# Fitting a helical minibinder to a Knr4/Smi1-like protein

The target, a Knr4/Smi1-like domain-containing protein from Streptomyces: MSIEFETTGPGADAALLAAFEGRTGLRIPVACRQLLHRHNGGELPSNFLDTPTGRDVGVGVTEMLGVDTGDDCDIEVRLRELRGRAPDWFLPLFDAECGNVVGVSVSDSDEGRVYFWDHEREGTGRAVVEVADTLDAFMESLRPVDDWDDEDN

The starting minibinder, 88 residues long: MTEEELAEERKEKLEEQKEFVEEKLDELEEKMKGNKNFNEADARAFKKSRRRLKRFGGNLKKFRKFWRFFKRSLYPELEKKVRRLYNQ

A model of the two together, with the target as the first chain:
């Protein structure tokens, strides 16, 4: 599955990912490992994710996170920000608009399933919602913004 | 209208839209920062929006997509957040 990136870095090799797993104690799901191997983070075009949270046009998904990126778009940076706020099984992989996050389960029971974390629902027991069975399905579900119908033309 | 005149009109519109985005991001962030519940996720939202504006603002095609994204989703959602923080 490919998604068009506006910017992206070189892929993460096995040593980089193994170091991440050693530092965090988390095992990266196979689909996530494959994606990171191709693209170690990057900026996305203006894409939308439909969620059951009732947003009119969906939620913008803006950036893929990477490992050891050296900037804020880093999985470990997001893990630290989410500690105690998101479930322990939630592996951040994409930033969404308004400070929200898309992540993948590392739980044995639903490994690889994709969830959306809404920071405004933190503490309600309803902050995470499933948005796709697999990472590929998630990436296929993203909708680009149609820019051909500019009313000001 | 000549091609040169059309290109100039598009450039002027682009600058107006960039200025609008910058102005609204500044206004919304100032309002949100005044609330005790402003957190790291909120700060990240504004930082990322400004970075995307800078990165895409130099390319007409990319900026048009960013502008529609801002107008249709990001700006309304940030306005809703401000209202919720201040019980509007």
């Amino acid at each position: 599955m490919s998604i068009e990136f506006e910017t992206t870095g070189p892929g993460a090799d096995a040593a980089l990912l193994a170091a991440f797993e050693g530092r965090t104690g988390l095992r990266i799901p196979v689909a996530c490992r494959q994606l990171l191997h191709r693209h170690n983070g990057g900026e996305l075009p203006s894409n939308f994710l439909d969620t059951p949270t009732g947003r009119d046009v969906g939620v913008g998904v803006t950036e893929m996170l990477g490992v050891d990126t050296g900037d804020d778009c880093d999985i470990e940076v997001r893990l630290r920000e989410l500690r105690g706020r998101a479930p322990d099984w939630f592996l951040p992989l994409f930033d969404a608009e308004c400070g929200n996050v898309v992540g993948v389960s590392v739980s044995d029971s639903d490994e690889g399933r994709v969830y959306f974390w809404d920071h405004e629902r933190e503490g309600t027991g309803r902050a995470v919602v499933e948005v796709a069975d697999t990472l590929d399905a998630f990436m296929e579900s993203l909708r680009p913004v149609d820019d051909w119908d500019d009313e000001d033309n | 209208m000549t091609e040169e005149e059309l290109a100039e009109e598009r450039k002027e519109k682009l600058e107006e839209q960039k200025e609008f985005v910058e102005e609204k991001l500044d206004e919304l962030e100032e309002k949100m920062k005044g609330n005790k519940n402003f957190n790291e996720a909120d700060a990240r939202a504004f930082k990322k929006s400004r970075r995307r504006l800078k990165r895409f603002g130099g390319n007409l095609k990319k900026f048009r997509k960013f502008w529609r994204f801002f107008k249709r989703s990001l700006y309304p959602e940030l306005e809703k957040k401000v209202r919720r923080l201040y019980n509007q």

The site was rich in acidic residues. The binder's second helix lay against target Cys98 and Gly99, reaching Glu43, Glu63, Glu81 and Asp95 with basic side chains. Its third helix crossed target Phe48 and Glu97 toward Glu120. All structures and binding outcomes here were computed, and none was measured.

## Helix 2 at target Cys98

The first candidate combined E40N and A45F. Binder Glu40 sat near the like-charged target Glu81, while binder Ala45 rested on target Cys98. The prediction was that the pair greatly weakened binding. No reliable bound arrangement emerged, perhaps because phenylalanine was too bulky, though the substitutions were not separated. The starting sequence remained the working design.

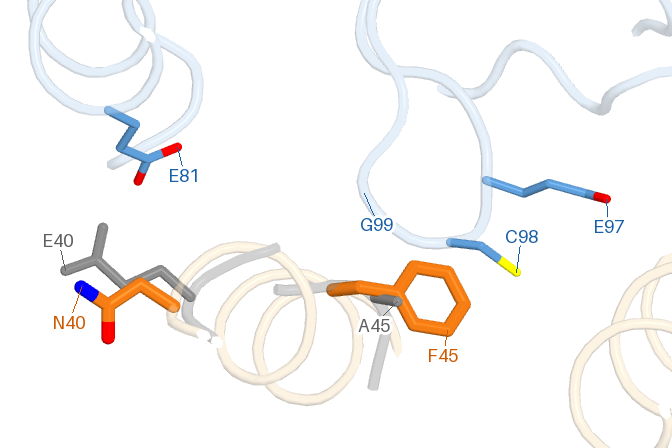
A45F and E40N near target Glu81, Cys98 and Gly99, with old side chains gray, new ones orange and target residues blue. Only one of the repeated predictions is pictured each time, with dashes for its possible hydrogen bonds; some don't hold up in repeat predictions, and the text doesn't count them.

## Helix 1 and the target's tail

Q17R replaced a binder glutamine that only grazed target Asp152. In the modelled complex, this enhanced affinity, and it was kept. Arg17 formed a salt bridge with Asp152, suggesting that a long, positive side chain suited the acidic tail.

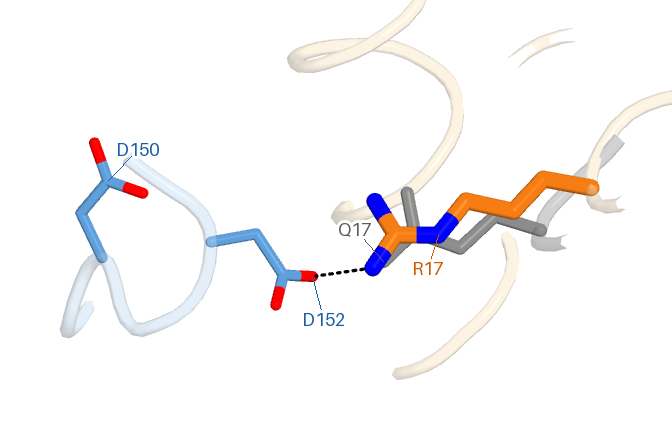
Q17R beside target Asp150 and Asp152.

## The face formed by helices 2 and 3

Next came A41D with F69L. Binder Ala41 touched target Gly99 and His119, while binder Phe69 covered target Ser46, Phe48, Gly60 and Glu97. The change helped predicted binding, and both substitutions joined the working design. Asp41 made a salt bridge to target Arg85 and a hydrogen bond to His119. Leu69 traded target Phe48 for Val145. The new polar contacts offered a plausible reason, but either substitution could have contributed.

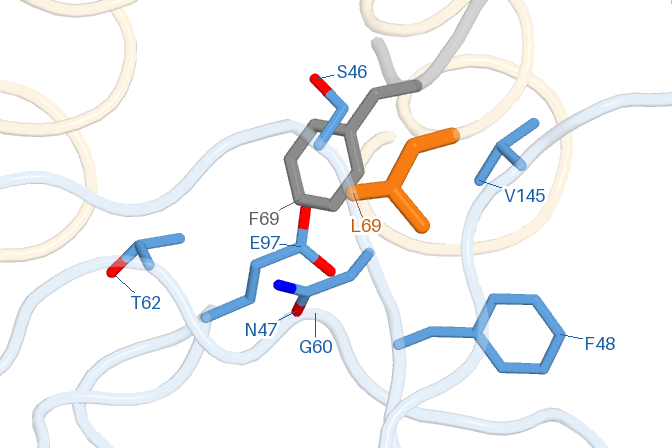
F69L among target Ser46, Phe48, Gly60, Glu97 and Val145.

L78N altered a binder leucine lying against target Cys98. Grafting it onto the working design sharply loosened the predicted grip, so leucine stayed. The variant had no dependable placement, possibly because a polar amide was a poor substitute for leucine's nonpolar packing.

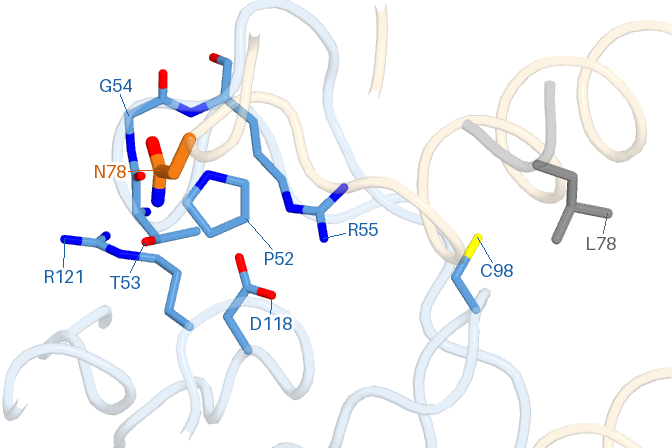
L78N laid onto the earlier design's pose, near target Arg55, Cys98 and Asp118.

R44P arrived with F66I. Binder Arg44 paired with target Glu81, leaned on Arg78 and hydrogen-bonded to the Gly99 backbone; binder Phe66 just brushed target Ser46. The computed verdict was much weaker binding, and neither was kept. No convincing complex formed. Proline cannot make arginine's bonds and tends to disrupt helices, making it the likelier, though unproven, cause.

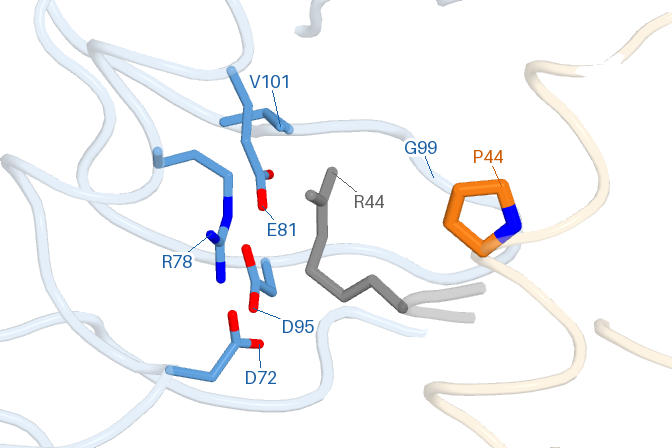
R44P with target Arg78, Glu81, Asp95 and Gly99.

K81D reversed the charge of a binder lysine salt-bridged to target Glu120. This variant was predicted to reduce affinity greatly and was dropped. Its position on the target became uncertain, plausibly because an attractive pair had become two neighboring acids.

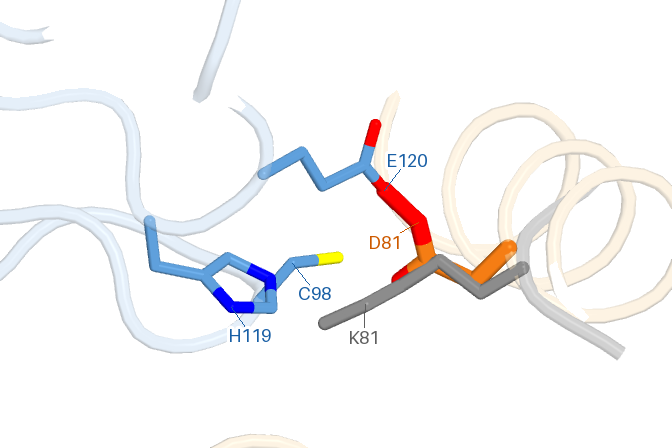
K81D beside target Cys98, His119 and Glu120.

## Around the rim

Another candidate joined R51H and R72K. Binder Arg51 formed a salt bridge with target Glu63, and binder Arg72 skimmed target Phe48 and Val57. The change badly hurt predicted binding, so both arginines stayed. Lys72 settled against Phe48, but His51 had no lasting contact, and binder Arg44 lost its contacts with target Arg78 and Gly99. Those losses probably outweighed the new packing.

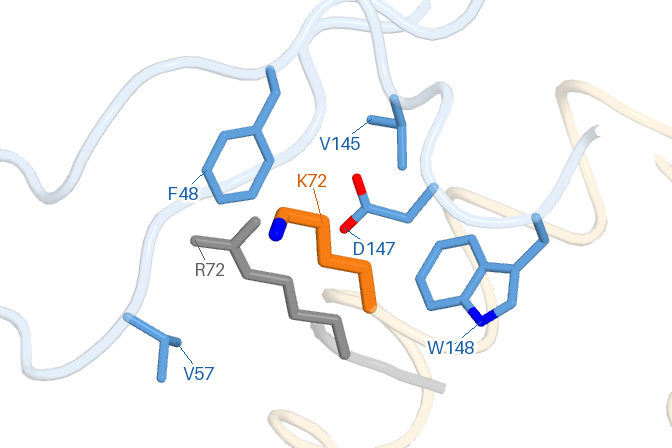
R72K near target Phe48, Val57 and Trp148.

R17E replaced the binder arginine paired with target Asp152. Adding it to the working design loosened the modelled grip considerably, and it was discarded. Glu17 found no stable partner. Together with Q17R, this suggested that the tail attracted a positive side chain and repelled a negative one.

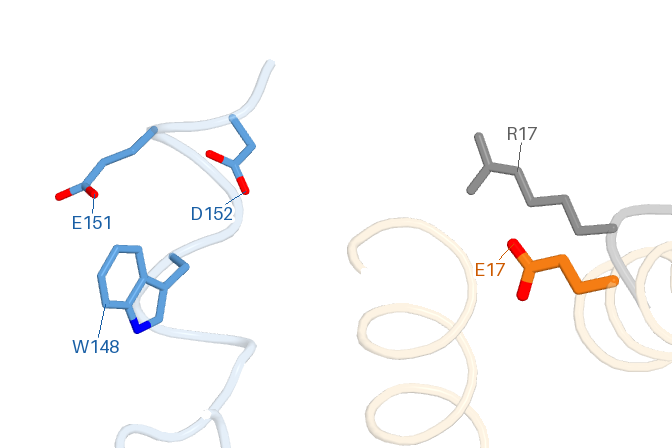
R17E with target Trp148, Glu151 and Asp152.

R10L was paired with D42S. Binder Arg10 had no consistent target contact, while binder Asp42 lightly touched target His119. The pair was expected to weaken binding substantially and was left behind. Neither new residue engaged the target, and binder Asp41 lost its hold on His119. An indirect disturbance seemed possible, though its source was unresolved.

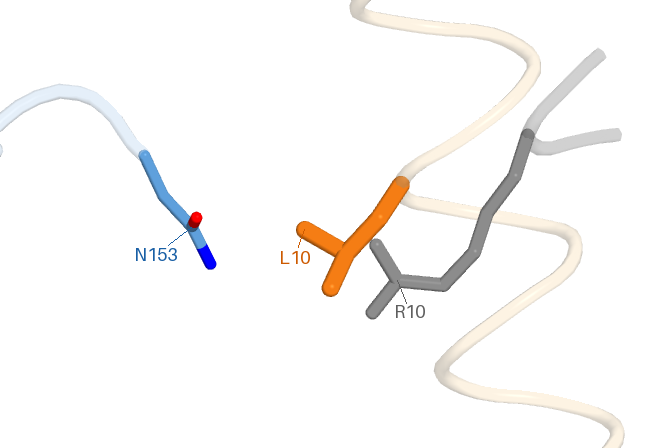
R10L with target Asn153.

## Helix 3 along target Glu97, Cys98 and Glu120

L78M revisited the binder leucine on target Cys98. In the computed complex, it was a strongly affinity-reducing change, and leucine was retained. No trustworthy binding mode appeared. Since both methionine and asparagine fared poorly, leucine's branched shape may have mattered beyond its hydrophobicity.

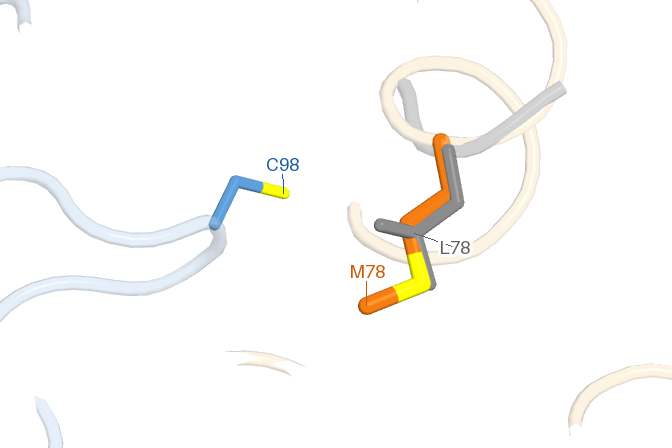
L78M beside target Cys98.

K81L removed the binder charge paired with target Glu120. The change severely hurt predicted binding and was rejected. The binder could not be placed reliably. With a neutral replacement faring badly as well as an acidic one, the missing salt bridge was the simplest shared explanation.

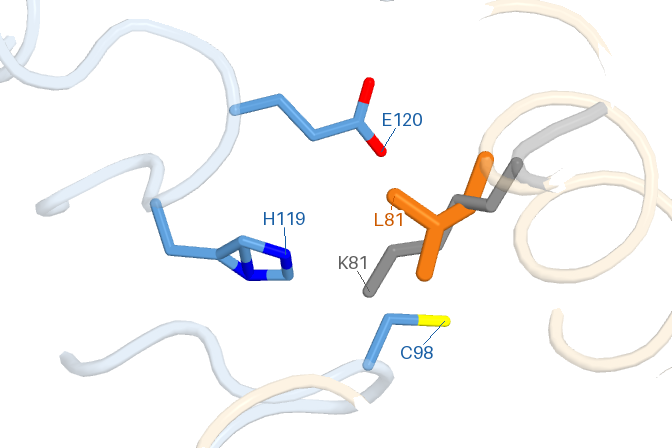
K81L near target Cys98, His119 and Glu120.

S73T and E77Q came together. Binder Ser73 hydrogen-bonded to target Glu97 and the Gly58 backbone, while binder Glu77 formed a salt bridge with target Arg55. Grafting them on improved the predicted grip, and both were carried forward. Thr73 kept the Glu97 bond and nestled against target Phe48, Gly58 and Val59. Gln77 hydrogen-bonded to target Arg55 and Glu97 and touched Val57 and Cys98. Threonine's extra methyl may have improved packing, while glutamine's amide could partner both a base and an acid; their separate contributions were unknown.

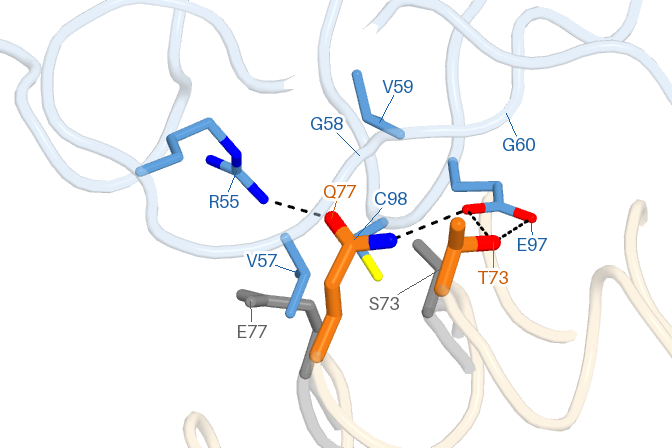
S73T and E77Q among target Arg55, Val57, Gly58, Val59, Glu97 and Cys98.

## Both helices around target Cys98 and Gly99

A45G removed the binder methyl group resting on target Cys98. The prediction was stronger binding, and glycine entered the working design. Gly45 only brushed Cys98 and Gly99, but binder Arg44 regained a hydrogen bond to the Gly99 backbone that the previous step had cost it. The extra room may have let the helix sit more comfortably.

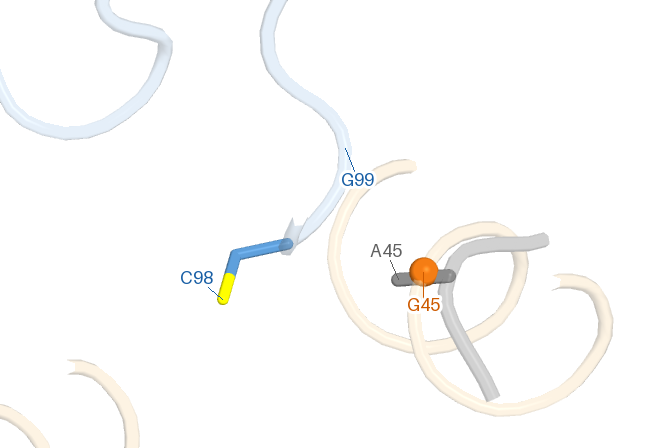
A45G beside target Cys98 and Gly99.

G45P was then combined with T73H. Binder Gly45 lay lightly against target Cys98 and Gly99; binder Thr73 contacted target Phe48, Gly58, Val59 and Glu97. This variant greatly reduced modelled affinity and was set aside. It yielded no well-defined complex. Proline could have distorted helix 2, histidine could have crowded its neighbors, or both.

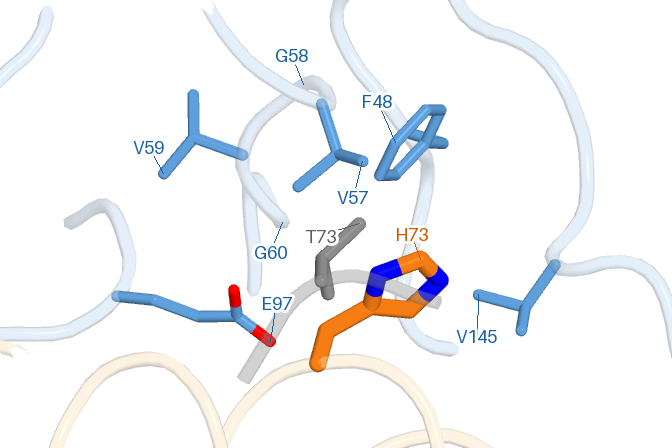
T73H among target Phe48, Gly58, Val59 and Glu97.

## The flanks of helices 2 and 3

E40I accompanied K80A. Binder Glu40 by then had no regular target partner, while binder Lys80 formed a salt bridge with target Asp56. The change was roughly neutral for predicted binding, so the working design stood. Ile40 grazed target Arg85, and Ala80 lost contact. A new salt bridge from binder Arg68 to target Asp147 may have compensated.

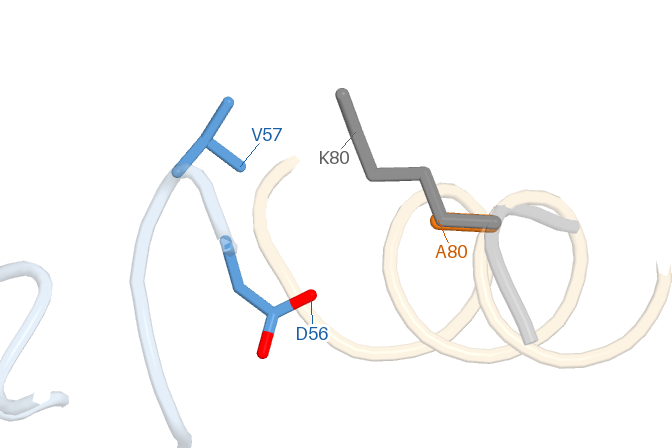
K80A near target Asp56 and Val57.

## The whole interface

The best design carried Q17R, A41D, A45G, F69L, S73T and E77Q, and was predicted to bind far better than the start.

Its sequence: MTEEELAEERKEKLEERKEFVEEKLDELEEKMKGNKNFNEDDARGFKKSRRRLKRFGGNLKKFRKFWRLFKRTLYPQLEKKVRRLYNQ

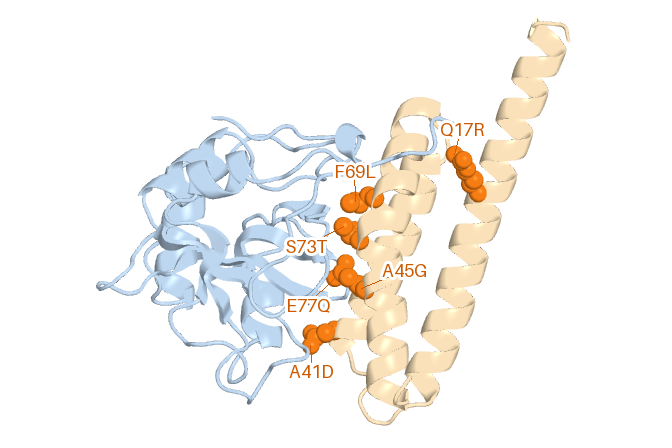
The final complex, with the target pale blue, the binder pale orange and side chains that differ from the start as orange spheres.

The predictions favored positive binder side chains facing the target's acids: Arg44 at Glu81, Lys48 at Glu63, Asp72 and Asp95, Arg52 at Glu43, and Lys81 at Glu120. Of these, only Lys81 was tested alone. Arginine was also preferred at binder position 17, although its salt bridge to the tail was not among the final contacts.

Near the center, the predictions favored a close fit, with glycine at binder position 45 and leucine at 78. Binder Asp41 with Leu69, and Thr73 with Gln77, were supported as pairs, supplying compact packing and polar groups matched to their neighbors. The changes to avoid were an acid at 17, loss of the positive charge at 81 and replacement of Leu78. Less certainly, since they came only in combinations, the predictions also argued against bulky rings at 45 or 73, proline in helix 2, and giving up binder Asp42 or Arg51.